A site that mixes hydrophobic side chains, exposed backbone and charged groups poses a chemical problem: a binder must cover the greasy surface without leaving polar atoms cut off from both water and a partner. The target here, a PaaI-like acyl-coenzyme A thioesterase protein from Acetobacteraceae, presented such a site across its helices, strands and loops. All structures and binding outcomes below were computed, with no affinity measurements behind them.

Target sequence: MDIQALEALMHAELPMTAAWGVRVLEAGDGEARLRLDPLPVLLRPGPTLSGPAMMGLADMAMWAALLAISGGEDRSLTASLSMQFLRPAGNAAVVAHARLIKPKGRSLYGEVLITRAADGVLVAHATSGWVAVSPAGGR

Starting design, a 66-residue minibinder with two helices: DDDDDDDDAEEFLRAVRAFFSAFEEQYASFERSGNMTDDDREILQQLAQYFMSRIARFIRLARESQ

Predicted structure:
């Protein structure tokens, strides 16, 4: 799936991804990389990107990876998200890199590394499980 | 069709419960790891809207596959 089409799909289907200005940098082969710039609403005092902003970005990155391997027809929902905040992101852009570890089946699993865009320093790490709804059962 | 409807409804409810559980667990962990501020609450409200949109899309897709 083309990354511009993927980004447009995400923005159209989940308007918050557009409101946060999320960009798809790469997607495919069970991976995705998303960029988030530090909008004022996403910052906490410091200033630094907030934990909840990084939680949302990690979920969006997992979703992008799943959309890319499904050709935009992903029918899964987040079942777990566990995040460790390793370093302050700062008032700086970050990149979330999702990698699917188990990309197929009813239970899906992956991880997301969030790094500062400018220097690649790891600021957060997440693991996330998703549950796929069976298309055969619903169809 | 009744069997398909029952299976879809059960899968849907299971997925929605798992989704809320994932959100609640991470939200609680964030609260414990640091002090909540007004800025944190605003972002968490936006994140909740994002998750509600995820559920709304999920419901729409489930209806379209009926």
């Amino acid at each position: 799936m083309d990354i511009q089409a993927l980004e447009a799909l995400m923005h159209a289907e989940l308007p918050m991804t557009a409101a946060w200005g999320v960009r798809v940098l790469e997607a495919g082969d069970g991976e995705a990389r998303l960029r988030l710039d530090p909008l004022p609403v996403l910052l906490r005092p410091g200033p630094t990107l907030s934990g909840p902003a990084m939680m949302g970005l990690a979920d969006m990155a997992m979703w992008a990876a799943l959309l890319a391997i499904s050709g935009g027809e992903d029918r899964s929902l987040t079942a777990s998200l566990s995040m460790q905040f390793l370093r302050p992101a700062g008032n700086a852009a970050v990149v979330a890199h999702a990698r699917l570890i188990k990309p197929k089946g009813r239970s899906l699993y992956g991880e997301v590394l969030i790094t500062r865009a400018a220097d690649g320093v790891l600021v957060a790490h997440a693991t996330s499980g998703w549950v796929a709804v069976s298309p055969a059962g619903g169809r | 069709d009744d069997d398909d409807d029952d299976d879809d409804a059960e899968e849907f409810l299971r997925a929605v419960r798992a989704f809320f559980s994932a959100f609640e667990e991470q939200y609680a962990s964030f609260e414990r790891s640091g002090n909540m501020t007004d800025d944190d609450r605003e972002i968490l409200q936006q994140l909740a809207q994002y998750f509600m949109s995820r559920i709304a899309r999920f419901i729409r897709l489930a209806r379209e596959s009926q």

Each round mutated the parent sequence, meaning the best design so far, and only a variant that ranked higher replaced it.

Round 1 combined Ile43→Phe and Ser65→Val in the binder's second helix. Ile43 had nestled against target Val41, Leu42 and Pro52, while Ser65 grazed target Arg75. Taken together, the mutations were predicted to disfavor binding. The variant could not be placed reliably on the target. A phenyl ring may have been too bulky at position 43, though its effect was not isolated.

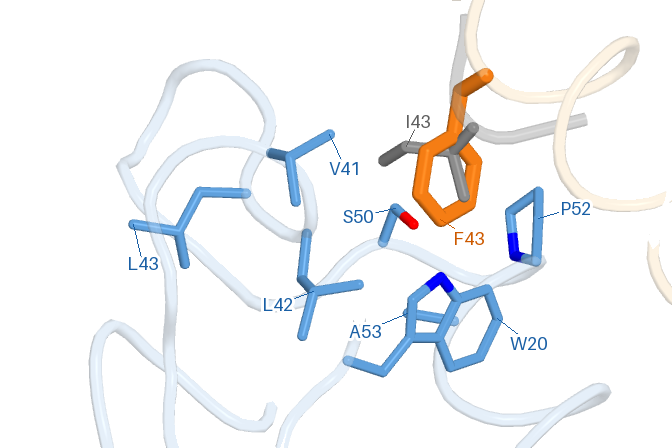
Ile43→Phe near target Val41, Leu42 and Pro52, with the old side chain in gray, the new one in orange and target residues in blue. The close-ups each come from a single predicted structure, whose polar contacts are dashed; some don't hold up in repeat predictions, and the text doesn't count them.

Round 2 tried Ile43→Val with Tyr50→Phe. Tyr50, midway along the second helix, had lain against target Leu14, Met16, Asp59 and Met60 and hydrogen-bonded to Asp59. Benchmarked against the parent sequence, the variant ranked lower for predicted binding. Its placement was uncertain, so the cost of removing a methyl group could not be told from that of removing a hydroxyl.

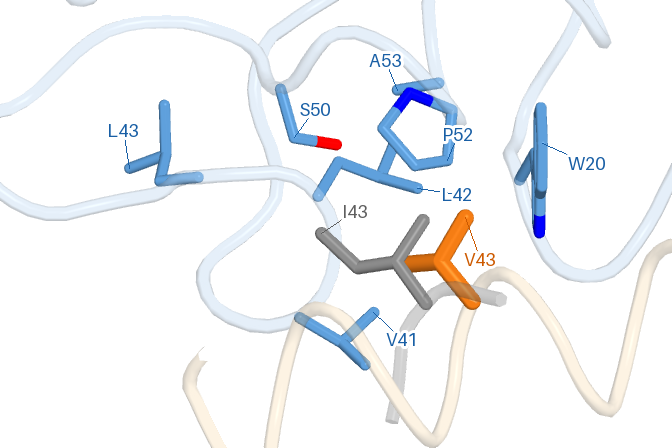
Ile43→Val among target Trp20, Val41, Leu42 and Pro52.

Round 3 made Glu11→Gln in the first helix and Arg60→Trp in the second. The old residues had formed salt bridges with target Arg106 and Glu13, respectively. The predicted outcome was a loss of affinity. No dependable complex emerged, but neither neutral replacement could form an ion pair, which may have mattered.

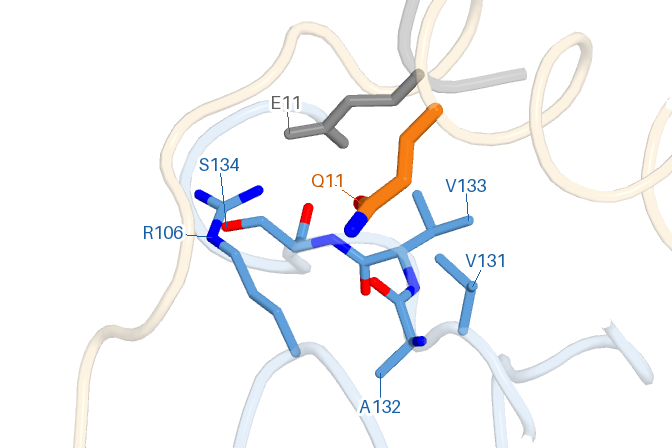
Glu11→Gln, with the variant laid onto the parent's pose, near target Arg106 and Val131.

Round 4 paired Asn35→Ser, in the connecting loop, with Ser53→Met, in the second helix. The originals had only brushed target Arg44 and Leu14, respectively. Together, the mutations appeared binding-neutral in the prediction and were not kept. Met53 reached target Pro15 and binder Leu47 met target Trp20, but binder Glu42 left target Val41, so the gains and the loss may have cancelled.

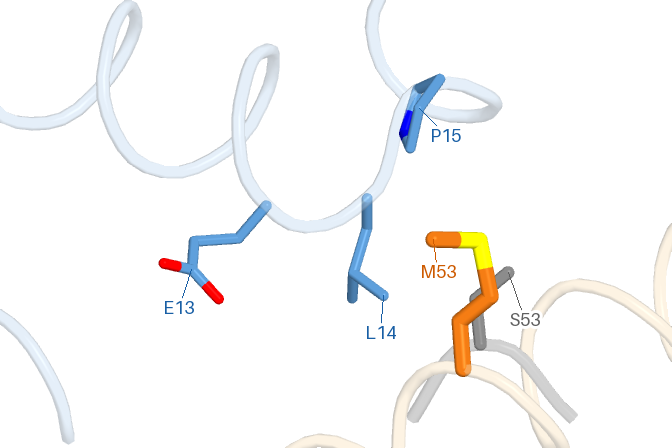
Ser53→Met beside target Glu13, Leu14 and Pro15.

Round 5 introduced Ala9→Asp and Asp39→Asn. Ala9, in the first helix, had no regular partner, and Asp39, early in the second, skimmed target Pro45. The variant ranked higher for predicted binding and became the parent sequence. Asn39 hydrogen-bonded to the backbone of target Pro40 and Leu43 and leaned on Val41, while binder Asp40 gained a salt bridge to target Arg44. An amide can donate hydrogen bonds to backbone carbonyls, as a carboxylate cannot, which plausibly helped. Asp9 found no steady partner, although it could still have contributed.

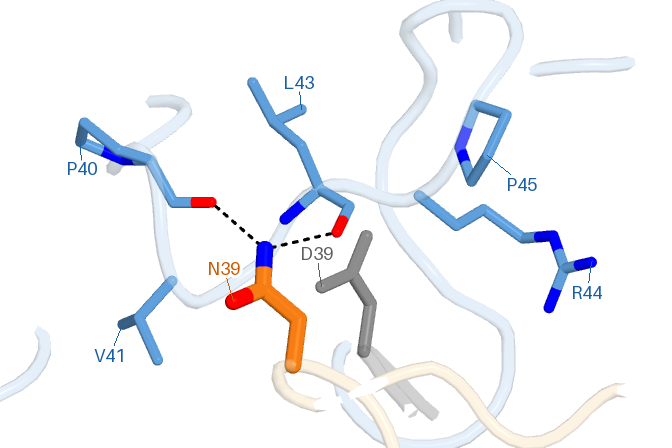
Asp39→Asn beside target Pro40, Val41, Leu43 and Arg44.

Round 6 tested Tyr50→Leu with Arg57→Met. Tyr50 had bonded to target Asp59, while Arg57, two turns along, touched target Trp63, paired with Glu13 and bonded to the backbone of Gly72 and Asp74. The computed outcome was a loss of affinity. Leu50 retained only target Leu14, Met57 held nothing consistently, and the binder shifted. Removing polar links at both positions probably loosened this stretch of helix.

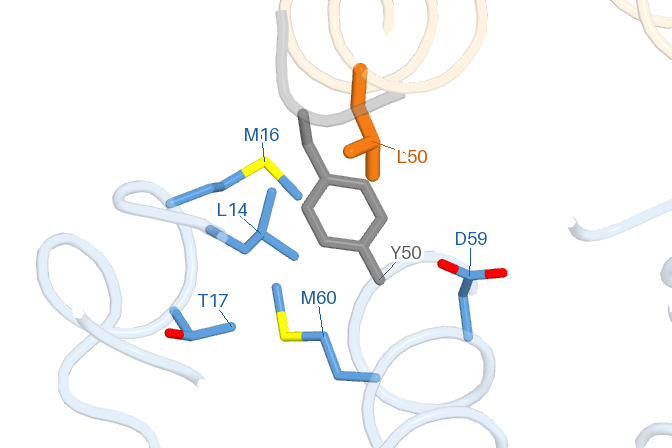
Tyr50→Leu facing target Leu14, Met16, Asp59 and Met60.

Round 7 combined Tyr50→Phe, opposite target Asp59, with Leu61→Val, late in the second helix where leucine had rested on target Arg75. As a pair, they were predicted to disfavor binding, and no trustworthy arrangement was found. Both variants containing Phe50 had now fallen behind, suggesting, without proving, that a ring lacking its hydroxyl was a poor neighbor for the target's carboxylate.

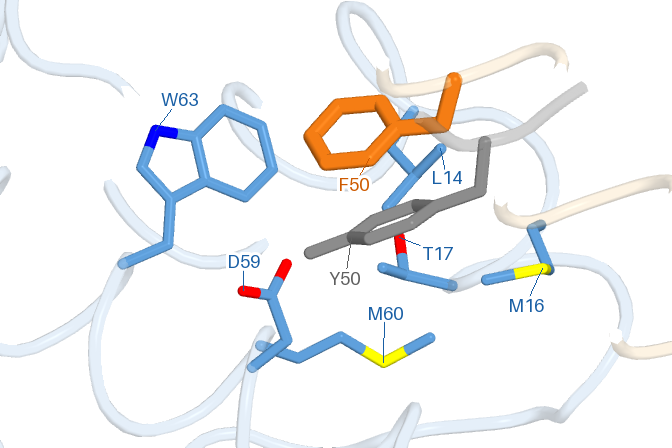
Tyr50→Phe near target Leu14, Met16, Asp59 and Trp63.

Round 8 made Phe30→Leu and Arg54→Val. Phe30, in the first helix, had touched target Pro52. Arg54, in the second, had lain among target Leu14, Trp63, Leu77 and Trp130, forming a salt bridge with Asp59 and a hydrogen bond with Thr78. Against the parent sequence, the variant ranked far lower for predicted binding and had no well-defined position. Valine offers neither arginine's reach nor its charge, a likely part of the explanation.

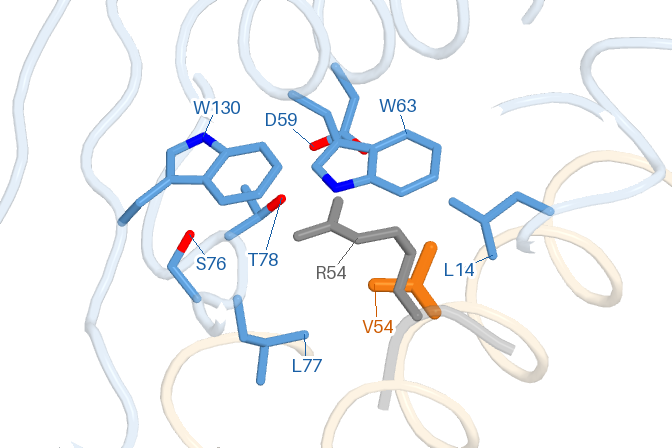
Arg54→Val among target Asp59, Trp63, Leu77, Thr78 and Trp130.

Round 9 coupled Gln46→Arg with Arg54→Glu in the second helix. Gln46 had contacted target Met16 and hydrogen-bonded to Trp20, and Arg54 had paired with target Asp59. The predicted outcome was a large loss of affinity. The modelled complex was too uncertain to interpret, but repulsion between Glu54 and target Asp59 was a reasonable suspect, and Arg46 may also have fitted poorly.

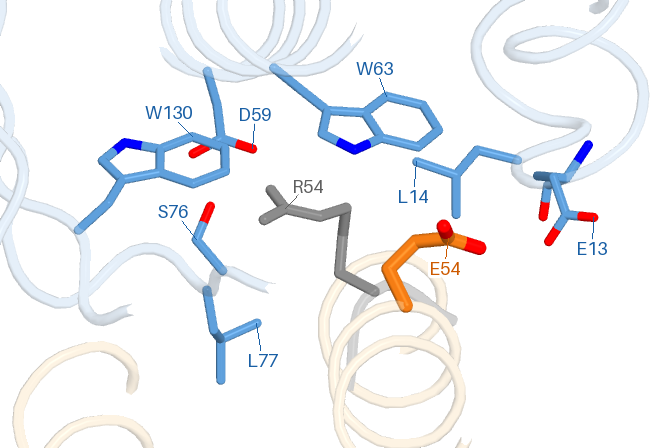
Arg54→Glu, with the variant superimposed on the parent's pose, near target Asp59, Trp63 and Trp130.

Round 10 joined Arg54→Val to Leu44→Val, whose leucine had extended from the second helix to target Pro52. Taken together, they were predicted to disfavor binding, again without a reliable placement. Every replacement of Arg54 had lost ground, each with a different companion mutation, which pointed to the arginine as an anchor.

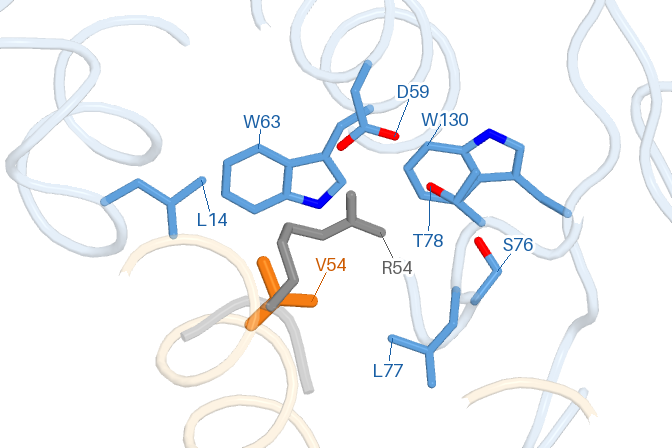
Arg54→Val opposite target Leu14, Asp59, Leu77 and Thr78.

Round 11 made a single mutation, Phe12→Ala, in the first helix, where the ring had made only glancing contact with target Leu77. Benchmarked against the parent sequence, the variant ranked far higher for predicted binding and was carried forward. Ala12 sat against target Val131, and binder Asp9 now formed a salt bridge with target Arg106 and hydrogen bonds with Ser134. Some packing disappeared, including that of binder Gln26 and Phe30 on target Met55 and Pro52. The ring had probably obstructed this end of the helix, whereas a methyl group let it settle against the target's strand.

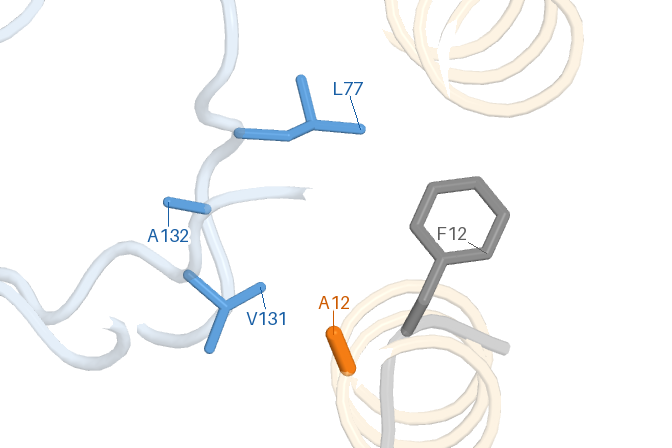
Phe12→Ala beside target Leu77, Val131 and Ala132.

Round 12 tried Asn39→Glu and Phe58→Trp. Asn39 had bonded to the target backbone, and Phe58, in the second helix, had covered target Ser76, Leu77 and Val131 through Val133. The prediction was a large drop in affinity. Glu39 scarcely reached target Leu43, and Trp58 kept only target Leu77 and Val133. Losing the amide donor and enlarging a well-seated ring could each have been costly.

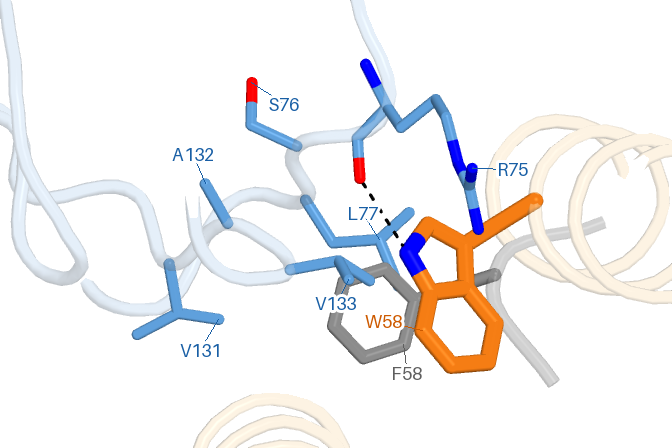
Phe58→Trp against target Ser76, Leu77, Val131 and Val133.

Round 13 changed two neighbors, Tyr50→Leu and Phe51→Leu. Both rings had touched target Asp59, with Tyr50 also hydrogen-bonding to it and contacting target Leu14 and Met16. Jointly, the mutations were predicted to disfavor binding strongly. Leu50 touched only target Leu14, Leu51 had no lasting contact, and binder Glu42 and Ile43 slipped off target Val41. The shorter, branched side chains apparently could not span the same space.

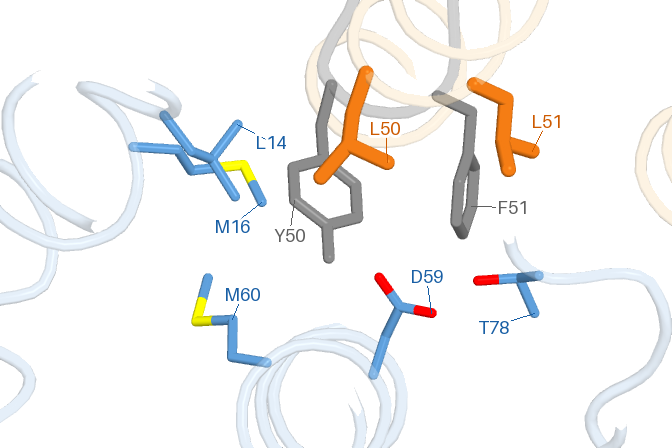
Tyr50→Leu and Phe51→Leu near target Leu14, Met16, Asp59 and Thr78.

Round 14 combined Phe19→Trp with Phe51→Arg. Phe19, in the first helix, had stretched along the target strand from Thr78 to Leu81, while Phe51 adjoined target Asp59. Compared with the parent sequence, the variant ranked far lower for predicted binding. Trp19 held only target Thr78, which Arg51 merely grazed, and no salt bridge from Arg51 to target Asp59 appeared. The larger ring may have fitted the strand badly, and the new charge may have gone unsatisfied.

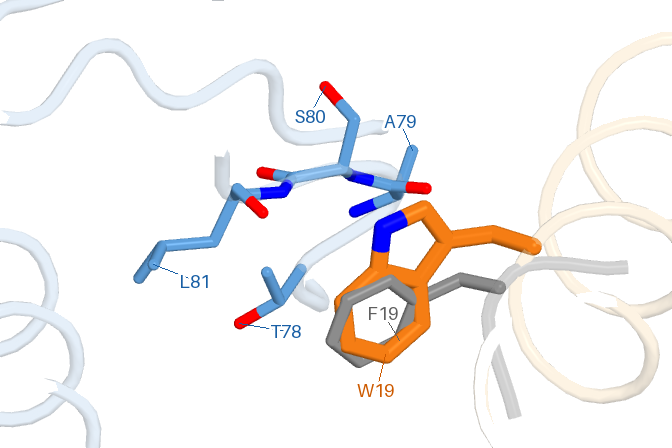
Phe19→Trp along target Thr78, Ala79, Ser80 and Leu81.

Round 15 made Asp40→Glu and Leu61→Met, toward opposite ends of the second helix. Asp40 had paired with target Arg44, and Leu61 had touched target Arg75. The predicted outcome was a gain of affinity, and both entered the parent sequence. Glu40 kept the salt bridge and added packing against target Arg44, Ser50 and Pro52, while Met61 reached target Val133 as well as Arg75. Extra reach at either position may have improved the fit.

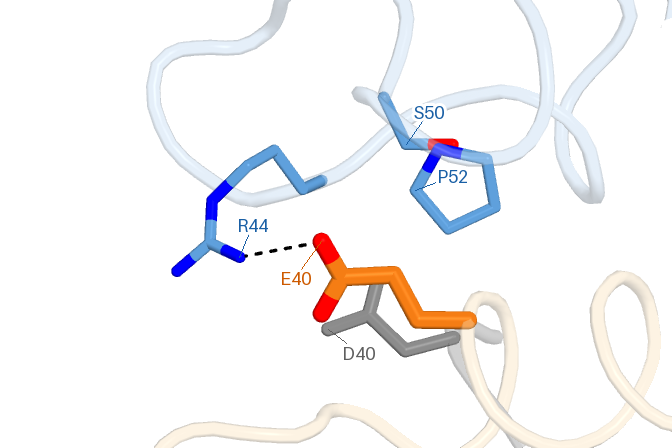
Asp40→Glu beside target Arg44, Ser50 and Pro52.

Round 16 brought together Asp8→Glu, Tyr50→Met and the reversion Met61→Leu. Asp8, in the first helix, had touched target Arg106 and made a backbone hydrogen bond with it. Tyr50 had engaged target Leu14 and Asp59, and Met61 target Arg75 and Val133. As a set, the mutations were predicted to favor binding, and all were retained. Glu8 formed a salt bridge with target Arg106, Met50 touched target Leu14, and Leu61 touched target Val133. Binder Arg54, which had drifted to target Asp74, paired with Asp59 again. Flexible methionine may have allowed that return, although no one mutation could be credited. The tyrosine's hydrogen bond was evidently dispensable in this setting.

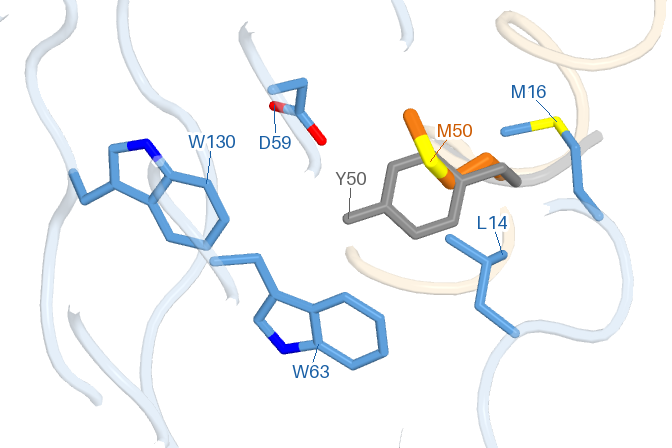
Tyr50→Met among target Leu14, Met16, Asp59 and Trp63.

Round 17 tested Asp5→Glu, Phe58→Leu and Gln66→Tyr. Asp5, early in the first helix, had rested on target Ser134, Phe58 had covered target Leu77 and Val133, and terminal Gln66 had no consistent partner. Benchmarked against the parent sequence, the variant ranked lower for predicted binding. Glu5 only brushed target Arg106, Leu58 kept the ring's partners, and Tyr66 stayed unengaged. Binder Val16 lost target Ala79 and binder Arg57 lost target Asp74, but the contacts did not reveal which mutation was responsible.

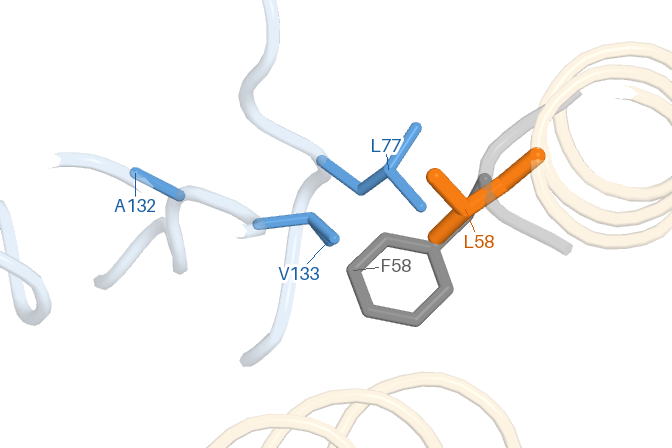
Phe58→Leu near target Leu77, Ala132 and Val133.

Round 18 paired Ile43→Val with Arg57→Lys. Ile43 had sat among target Trp20, Val41, Leu42 and Pro52, while Arg57 held target Asp74 by a salt bridge and a bond to its backbone. The prediction was essentially no change in affinity, so the parent sequence stayed. Val43 gave up target Leu42, and Lys57 lost the backbone bond but paired with both target Glu13 and Asp74. Preserving hydrophobicity at one position and positive charge at the other seemed sufficient.

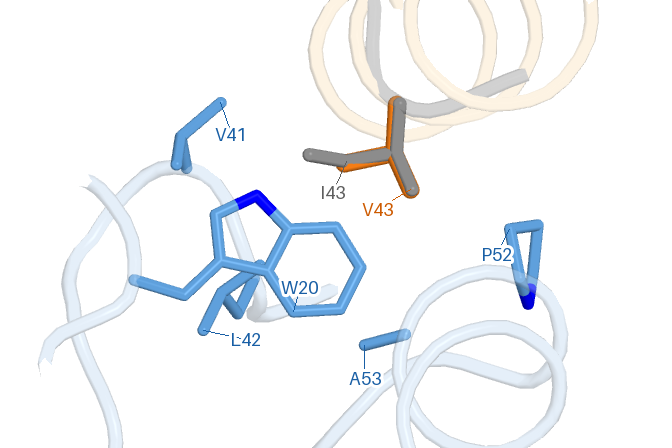
Ile43→Val surrounded by target Trp20, Val41, Leu42 and Pro52.

The best design was therefore the one from round 16, which ranked far above the start for predicted binding and had a confidently modelled interface. It carried Asp8→Glu, Ala9→Asp, Phe12→Ala, Asp39→Asn, Asp40→Glu and Tyr50→Met.

Final sequence: DDDDDDDEDEEALRAVRAFFSAFEEQYASFERSGNMTDNEREILQQLAQMFMSRIARFIRLARESQ

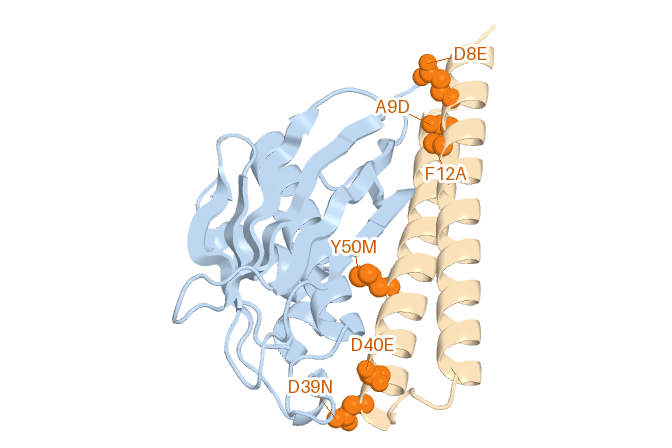
The whole final complex, with the target in pale blue, the binder in pale orange and side chains that differ from the start as orange spheres.

On the binder's first helix, the predictions favored a small side chain at position 12 against target Val131, the only gain traced to a single mutation. Around it, the best design placed acidic residues at 8 and 9 beside target Arg106, and phenylalanine at 19 along the target strand.

On the second helix, they favored an amide at 39 for the target backbone, glutamate at 40 for target Arg44, and aliphatic residues at 43, 44 and 47 around target Pro52. Farther along, the preferred combination was methionine at 50, phenylalanines at 51 and 58, arginine at 54 for target Asp59, and a positive charge at 57 for target Asp74.

The predictions argued against a bulky ring at binder position 12. Less certainly, because the mutations came in combinations, they also argued against replacing Arg54 or Phe51, and against an acid at 39, phenylalanine at 43, leucine or phenylalanine at 50, and tryptophan at 19 or 58.